Biochemist: The target is the DUF5348 domain-containing protein from Desulfovibrionaceae, and the binder is an antibody Fv, with residues numbered sequentially along each chain.
Target: MEYTEANIPVEIKHGEYLNFEDGSYLYWESNGEAKNVFLGSGFEPDTEIFPGNSWEFSKSGKQFRLTAKFEDALLVEKL
Starting binder, HC then LC: VH: QVKLVESGGGVVQPGRSLRLSCEASGFTYDSGQLHWVRQAPGKGLEWVAVINLVIGKIYYADSVKGRFTISRDNSKNTVFMQMDSLRAEDTAVYYCHRHGLLGKTYLDYWGQGTLVTVSS VL: DIQMTQSPSTLSASVGDRVTITCRASQSIGNKLAWYQQKAGKAPKLLIYKASNLQSGVPSRFSGSGSETDFTLTISSLQPDDVATYYCQQSDLFPFTFGQGTKVEIK
Both the structures and the effects of the edits here are computed from interface scoring; none was measured at the bench. If we make HC Tyr59 to His, in CDR-H2, and LC Asp92 to Asn, in CDR-L3, do we lose affinity?

Structural biologist: No, predicted affinity is about the same, so the parent sequence stays as it is. HC Tyr59 has only slight contact with target Tyr25, while His59 hydrogen-bonds to it. LC Asp92 lies at the edge of target Ser41 and Gly42; Asn92 makes a backbone hydrogen bond to Ser41. The contacts don't show why these additions bring no net benefit.

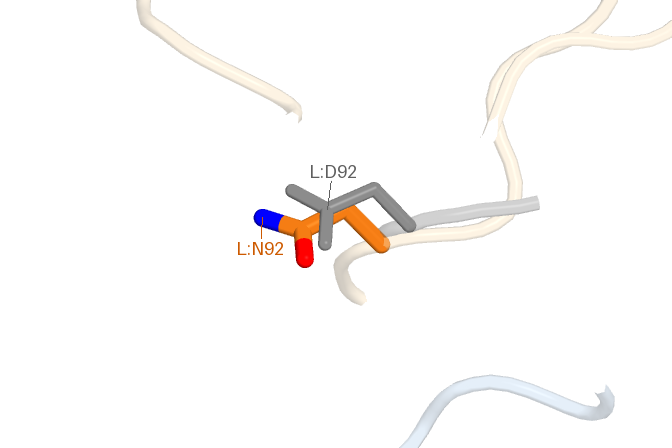
LC Asp92 to Asn, with the old side chain in gray and the new one in orange; no target residue, which would be blue, is close enough to be drawn. Throughout, dashed lines are the polar contacts of just the one model drawn; a bond that most other predictions lack is treated as absent in the text.

Biochemist: Identify the impact of HC Ile55 to Thr, in CDR-H2, together with LC Tyr49 to Trp, in the framework, on the binding strength of this binder.

Structural biologist: Binding strength is predicted to decrease, and neither edit is kept. HC Ile55 packs against target Tyr17, Tyr25 and Tyr27; Thr55 loses Tyr25. LC Tyr49 has no lasting target contact, whereas Trp49 packs against Glu44. A likely reason is that the smaller, more polar Thr fills the tyrosine cluster less well, though the two edits were not separated.

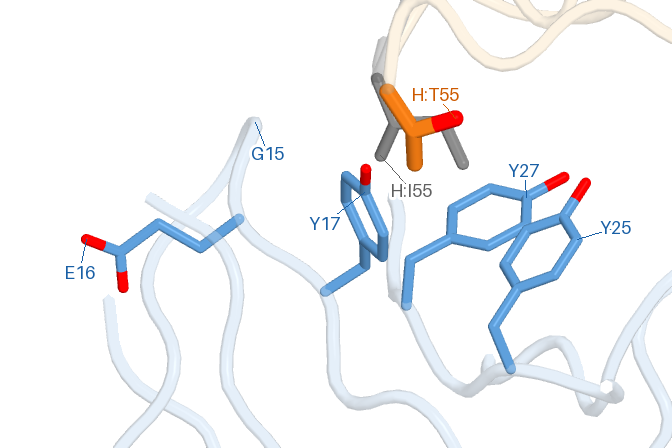
HC Ile55 to Thr, beside target Tyr17, Tyr25 and Tyr27.

Biochemist: After HC Lys57 to Pro, in CDR-H2, and HC Tyr106 to Val, in CDR-H3, does the binder attach to the target better than before?

Structural biologist: No, it is predicted to attach less well, and the parent sequence stands. Pro57 still lies against target Tyr17 and Tyr25, as Lys57 does. HC Tyr106 both hydrogen-bonds to and packs against target Glu44, and Val106 does neither reliably. A new backbone-to-backbone hydrogen bond from LC Ser91 to Gly42 doesn't make up the difference. Val's lack of a polar group to offer Glu44 probably contributes.

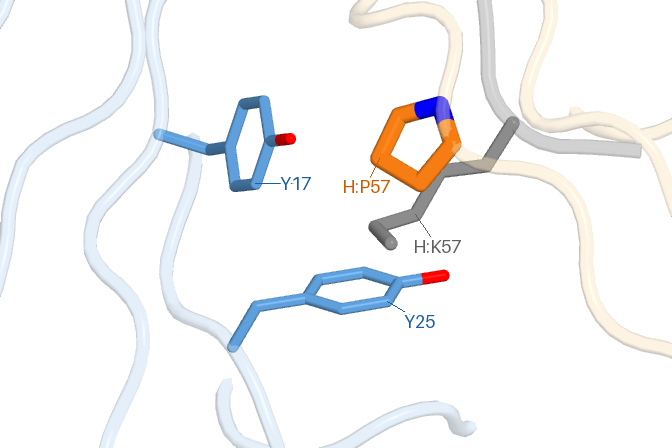
HC Lys57 to Pro, with target Tyr17 and Tyr25.

Biochemist: If LC Asp92 to Gly and LC Phe96 to Ile, both in CDR-L3, went into the binder, would the complex with the target be more or less stable?

Structural biologist: About equally stable, by prediction, so the edits are not carried forward. Gly92 keeps the same marginal contact with target Ser41 and Gly42. Phe96 packs against Ser41, Gly42 and Phe43, while Ile96 holds only Phe43. Perhaps a greasy side chain against Phe43 is enough here, but the contacts don't settle it.

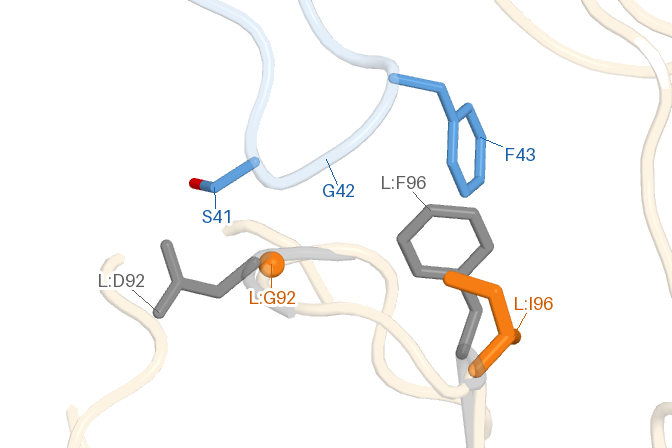
LC Phe96 to Ile and Asp92 to Gly, near target Ser41, Gly42 and Phe43.

Biochemist: If we make HC Tyr106 to Lys, in CDR-H3, and LC Tyr49 to Phe, in the framework, do we lose affinity?

Structural biologist: No, we are predicted to gain it, and both edits enter the parent sequence. HC Lys106 replaces Tyr106's hydrogen bond to target Glu44 with a salt bridge and still packs against that residue. LC Phe49 also packs against Glu44, where Tyr49 had no lasting contact. Placing a positive charge beside a negative one is the likeliest help, but Phe49 may share in it.

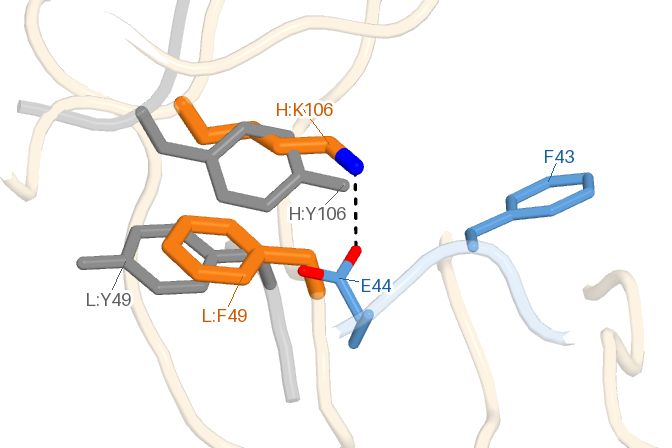
HC Tyr106 to Lys and LC Tyr49 to Phe, around target Phe43 and Glu44.

Biochemist: Identify the impact of LC Ala34 to Glu, in CDR-L1, and LC Gln55 to His, in CDR-L2, on binding strength.

Structural biologist: Binding strength is predicted to increase, and both edits are kept. LC Ala34 doesn't reach the target, while Glu34 packs against Phe43. Position 55 has no lasting contact before or after. Elsewhere, HC Gln33 now packs against Phe43 and LC Asp92 gains a backbone hydrogen bond to Ser41, while LC Gln89 gives up its packing on Phe43. The longer side chain at 34 plausibly matters, though His55 can't be ruled out.

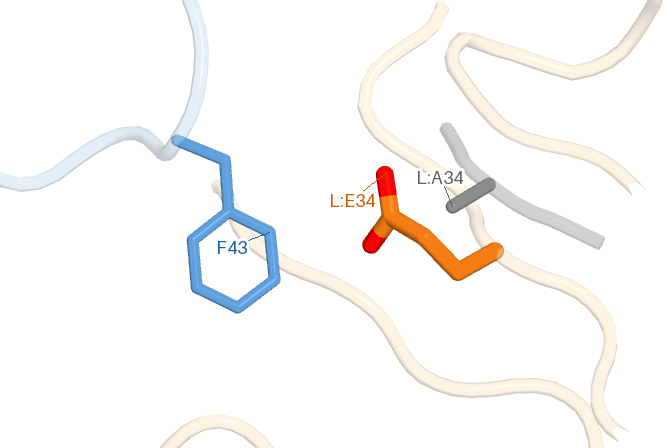
LC Ala34 to Glu, facing target Phe43.

Biochemist: Can you say whether, after HC Lys57 to Glu, in CDR-H2, and LC Phe49 to Tyr, in the framework, the binder attaches better than before?

Structural biologist: No, it is expected to attach less well, and the parent sequence is unchanged. HC Lys57 packs against target Tyr17 and Tyr25. Glu57 keeps Tyr17, adding a hydrogen bond, but loses Tyr25 and sits near target Glu2. LC Tyr49 packs against Glu44, which Phe49 only grazes in this parent. Repulsion between the two negative charges may explain part of the loss.

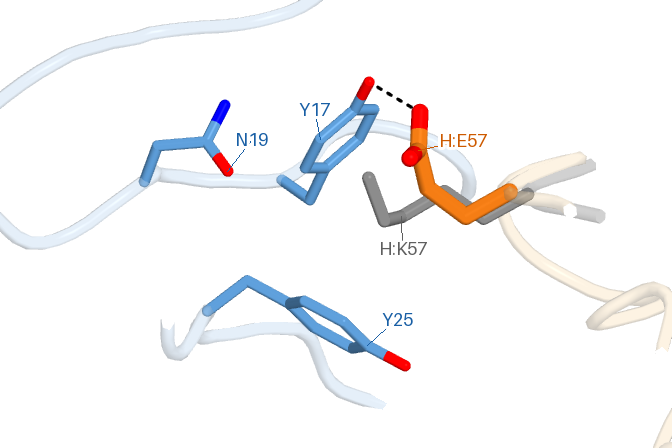
HC Lys57 to Glu, with target Tyr17, Asn19 and Tyr25.

Biochemist: If HC Gly32 to Asn, in CDR-H1, and HC Val54 to Ala, in CDR-H2, went into the binder, would the complex be more or less stable?

Structural biologist: Much less stable, by prediction, so neither is kept. HC Gly32 makes a backbone hydrogen bond to target Glu29. Asn32 loses it, though it hydrogen-bonds to Tyr27 and packs against Tyr27 and Glu29. Val54 covers His14, Tyr27 and Glu29, and the smaller Ala54 no longer reaches His14. HC Gln33 also stops packing against Phe43. Lost surface cover at 54 is one plausible cause among several.

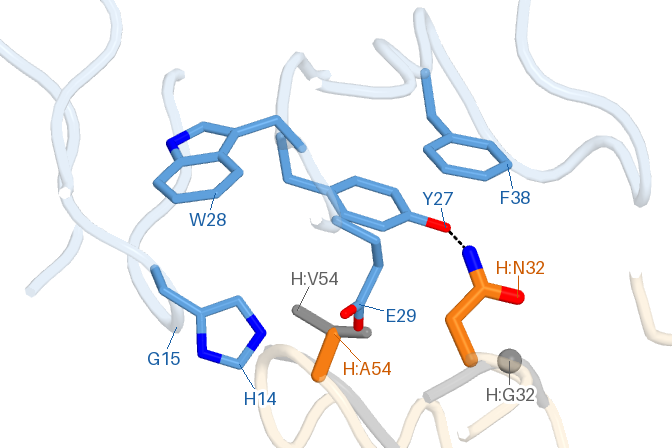
HC Val54 to Ala and Gly32 to Asn, near target His14, Tyr27 and Glu29.

Biochemist: If we make LC Glu34 to Asp, in CDR-L1, and LC Lys50 to Arg, in CDR-L2, do we lose affinity?

Structural biologist: Yes, affinity is predicted to fall, and the parent sequence stays. LC Glu34 packs against target Phe43, which Asp34 scarcely reaches. Arg50 keeps Lys50's packing on Glu44 and adds a salt bridge. The shorter Asp probably costs more than the Arg returns.

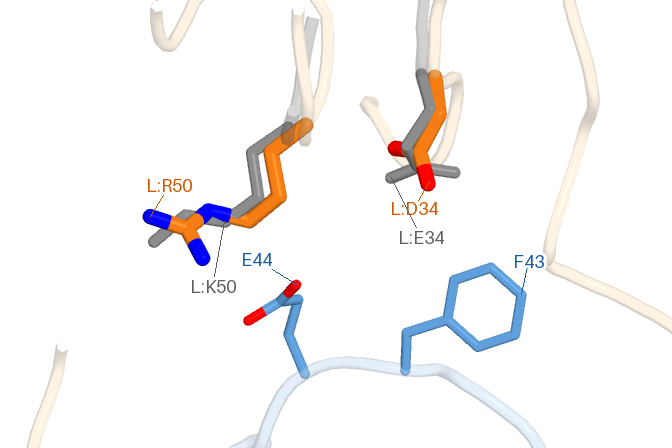
LC Lys50 to Arg and Glu34 to Asp, with target Phe43 and Glu44.

Biochemist: Identify the impact of HC Tyr59 to Ile, in CDR-H2, and LC Phe96 to Tyr, in CDR-L3, on binding strength.

Structural biologist: Binding strength is predicted to decrease, so neither edit goes forward. Ile59 has the same faint contact with target Tyr25 as Tyr59. LC Tyr96 keeps Phe96's packing on Ser41 and Phe43 and adds a hydrogen bond to the backbone of Ser41. HC Lys104 gains packing on Asn31, but the HC Gln33 side chain loses its hydrogen bond to Ser41's backbone. That loss may matter, though the contacts don't fully explain the result.

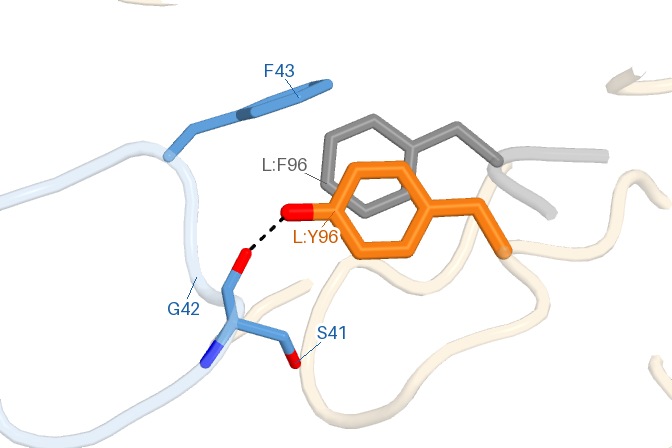
LC Phe96 to Tyr, against target Ser41, Gly42 and Phe43.

Biochemist: After HC Asp30 to Lys, in CDR-H1, and HC Ile55 to Val, in CDR-H2, does the binder attach better than before?

Structural biologist: No, less well, according to the prediction, and the parent sequence remains. Lys30 stays as marginal to target His14 as Asp30 is. Ile55 packs against Gly15, Tyr17, Tyr25 and Tyr27, and Val55 drops Tyr25, although HC Tyr59 now packs there. Val's smaller size is a reasonable explanation, with Lys30's share unknown.

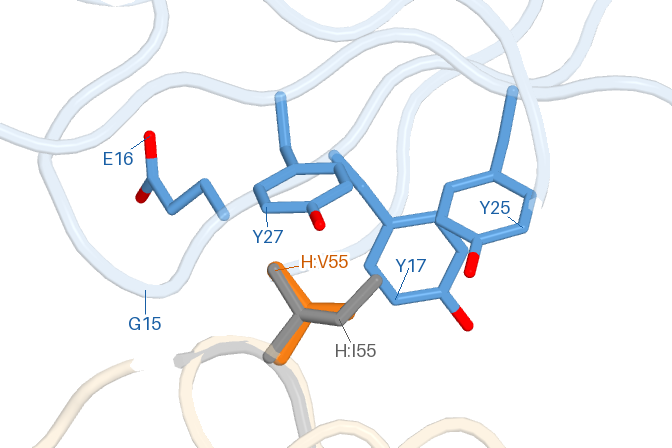
HC Ile55 to Val, among target Gly15, Tyr17, Tyr25 and Tyr27.

Biochemist: With HC Gly32 to Asp, in CDR-H1, and LC Leu93 to Phe, in CDR-L3, would the complex be more or less stable?

Structural biologist: Less stable, by prediction, and the edits are dropped. Asp32 hydrogen-bonds to target Tyr27, but the backbone hydrogen bond from Gly32 to Glu29 disappears, as it does with Asn32. HC Val54 also loses its packing on Glu29. Phe93 touches Ser41 as lightly as Leu93 does. Position 32 may simply not tolerate a side chain well.

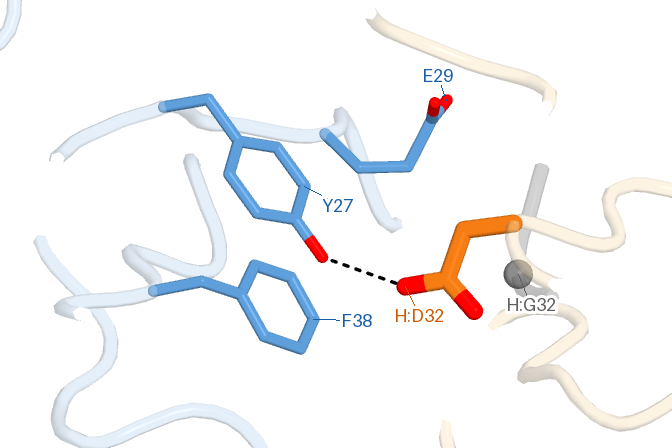
HC Gly32 to Asp, near target Tyr27 and Glu29.

Biochemist: If we make HC Asn52 to Leu, in CDR-H2, and HC Gly103 to Tyr, in CDR-H3, do we lose affinity?

Structural biologist: Yes, a loss is predicted, and the parent sequence stands. HC Asn52 hydrogen-bonds to target Tyr27; Leu52 can't, and packs against Tyr25 instead. Gly103 lies at the margin of Asn31 and Asn36, and Tyr103 keeps only the light touch on Asn31. HC Val54 loses Tyr27 and LC Phe96 loses Ser41. Replacing a polar side chain with a greasy one probably hurts, but Tyr103 may too.

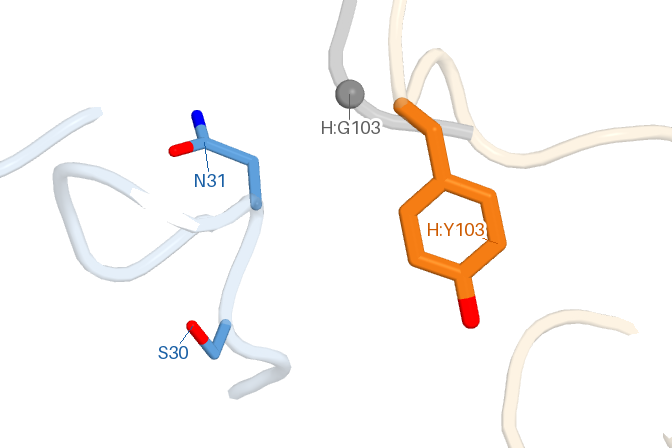
HC Gly103 to Tyr, beside target Ser30 and Asn31.

Biochemist: Identify the impact of HC Gln33 to Ser, in CDR-H1, and LC Leu93 to Val, in CDR-L3, on binding strength.

Structural biologist: Binding strength is predicted to drop sharply, so neither edit is kept. The HC Gln33 side chain hydrogen-bonds to the backbones of target Ser41 and Gly42 and packs against Phe43; Ser33 holds none of these. Val93 loses even Leu93's faint touch on Ser41. HC Gly32's hydrogen bond to Glu29 and LC Ser91's packing on Phe43 also go, while HC Lys104 gains Asn31. Ser is probably too short to do Gln's job.

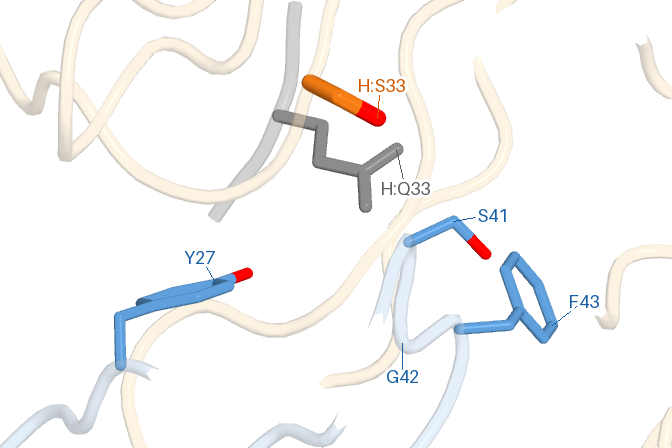
HC Gln33 to Ser, with target Ser41, Gly42 and Phe43.

Biochemist: Does the binder attach better than before after HC His99 to Thr and HC Gly103 to Asp, both in CDR-H3?

Structural biologist: No, it is predicted to attach far less well, and the parent sequence is unchanged. HC His99 packs against target Phe43, and Thr99 has no lasting contact. Asp103 keeps a slight touch on Asn31 but not Asn36. HC Gly32's hydrogen bond to Glu29 and Val54's packing there are lost too. Losing an aromatic partner for Phe43 is a likely factor, not a proven one.

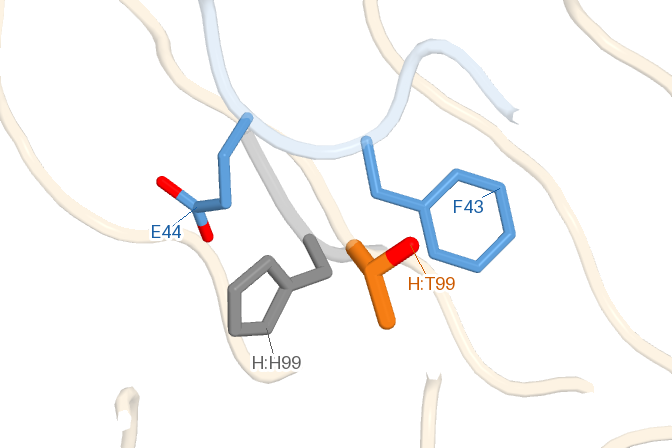
HC His99 to Thr, near target Phe43 and Glu44.

Biochemist: If HC Gly103 to Asn, in CDR-H3, and LC Ser91 to Gln, in CDR-L3, went in, would the complex be more or less stable?

Structural biologist: Far less stable, by prediction, so both are left out. Asn103 packs against target Asn31, and Gln91 still packs against Phe43 as Ser91 does. HC Tyr59 gains Tyr25 and HC Lys104 gains Asn31. Against that, HC Gly32 loses its hydrogen bond to Glu29, HC Gln33 loses those to the backbones of Ser41 and Gly42, and LC Glu34 comes close to the like-charged Glu44. The bulkier side chains may shift the binder, trading good polar contacts for weaker ones.

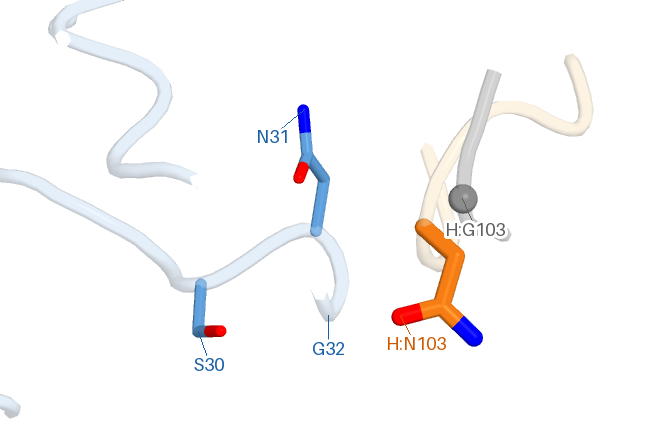
HC Gly103 to Asn, against target Ser30, Asn31 and Gly32.

Biochemist: If we make HC Gln33 to His, in CDR-H1, and HC Ile55 to Tyr, in CDR-H2, do we lose affinity?

Structural biologist: Yes, a large loss is predicted, and the parent sequence holds. Gln33 bonds to the Ser41 and Gly42 backbones and packs against target Phe43, while Ile55 packs against Gly15, Tyr17, Tyr25 and Tyr27. The model can't place His33 or Tyr55 reliably, so no contacts are available to explain the fall.

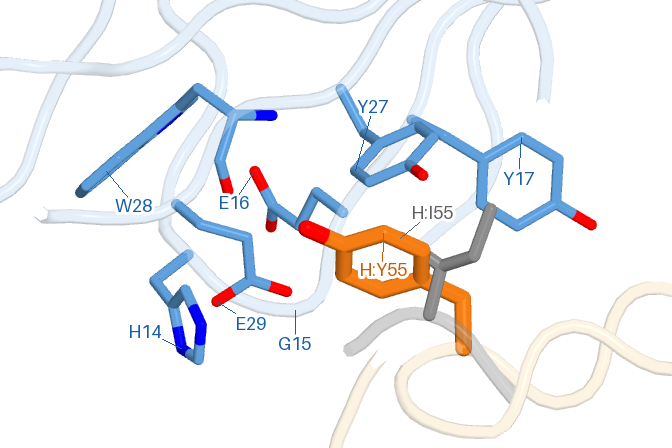
HC Ile55 to Tyr, around target Gly15, Tyr17 and Tyr27.

Biochemist: Identify the impact of HC Leu101 to Trp, in CDR-H3, and LC Leu93 to Asp, in CDR-L3, on binding strength.

Structural biologist: Binding strength is predicted to increase, and both edits join the parent sequence. HC Leu101 packs against target Pro45; Trp101 instead hydrogen-bonds to and packs against Glu44. LC Asp93 hydrogen-bonds to Ser41, which Leu93 only brushes. HC Gly103 gains a backbone-to-backbone hydrogen bond with Asn31, and LC Gln89 packs on Phe43. There are costs: HC Gln33 loses its packing on Phe43, LC Asp92 its hydrogen bond to Ser41, LC Phe94 its packing there, and LC Glu34 nears Glu44. New polar contacts probably outweigh these, but the edits' shares can't be divided.

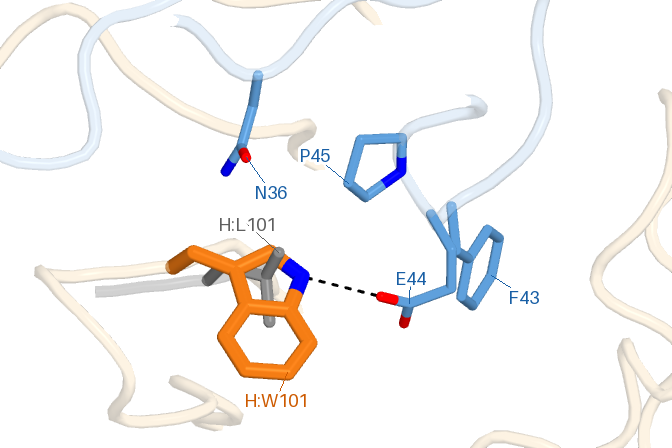
HC Leu101 to Trp, near target Phe43, Glu44 and Pro45.

Biochemist: Which sequence ends up as the overall best, and how does it differ from the start?

Structural biologist: It is the parent sequence after that last step, predicted to bind far better than the start. It carries HC Leu101 to Trp and Tyr106 to Lys, and LC Ala34 to Glu, Tyr49 to Phe, Gln55 to His and Leu93 to Asp.
Final binder, HC then LC: VH: QVKLVESGGGVVQPGRSLRLSCEASGFTYDSGQLHWVRQAPGKGLEWVAVINLVIGKIYYADSVKGRFTISRDNSKNTVFMQMDSLRAEDTAVYYCHRHGWLGKTKLDYWGQGTLVTVSS VL: DIQMTQSPSTLSASVGDRVTITCRASQSIGNKLEWYQQKAGKAPKLLIFKASNLHSGVPSRFSGSGSETDFTLTISSLQPDDVATYYCQQSDDFPFTFGQGTKVEIK

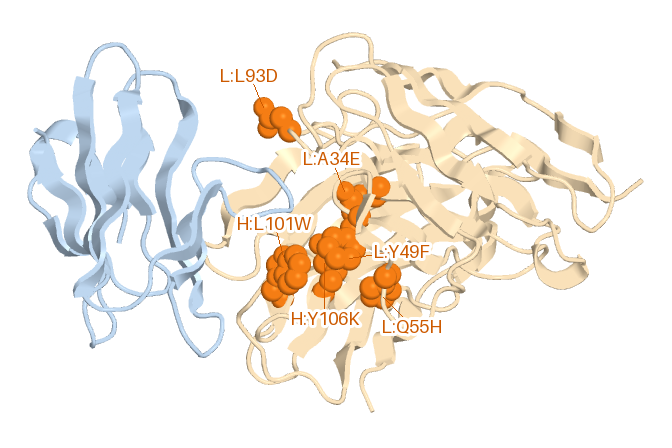
The whole final complex, with the target in pale blue, the binder in pale orange and the side chains that differ from the start as orange spheres.

Biochemist: What does this target want from a binder?

Structural biologist: Every step paired two edits, so these are leanings in the predictions, not isolated effects. Target Tyr17, Tyr25 and Tyr27 favor a greasy side chain of Ile's size at HC 55; Thr, Val and Tyr all come with losses. Beside them, the predictions favor keeping HC Val54, Asn52 for its hydrogen bond to Tyr27, and Lys57 rather than Pro or Glu.

Target Phe43 is the central aromatic surface. HC His99 and LC Phe96 pack on it, and LC Glu34 does so better than the shorter Asp. HC Gln33 should stay, since its side chain reaches the backbones of Ser41 and Gly42, and both replacements accompany large losses.

Target Glu44 favors positive or hydrogen-bonding partners: HC Lys106 and Trp101, with LC Lys50 packing alongside. Ser41 appears to suit a polar Asp at LC 93 more than Phe or Val.

Small residues matter too. HC Gly32 and Gly103 are best left as Gly, since every larger side chain tried there comes with a loss. The main things to avoid are shortened side chains at HC 33 and LC 34, added negative charge at HC 57, and the assumption that one new contact makes up for others lost.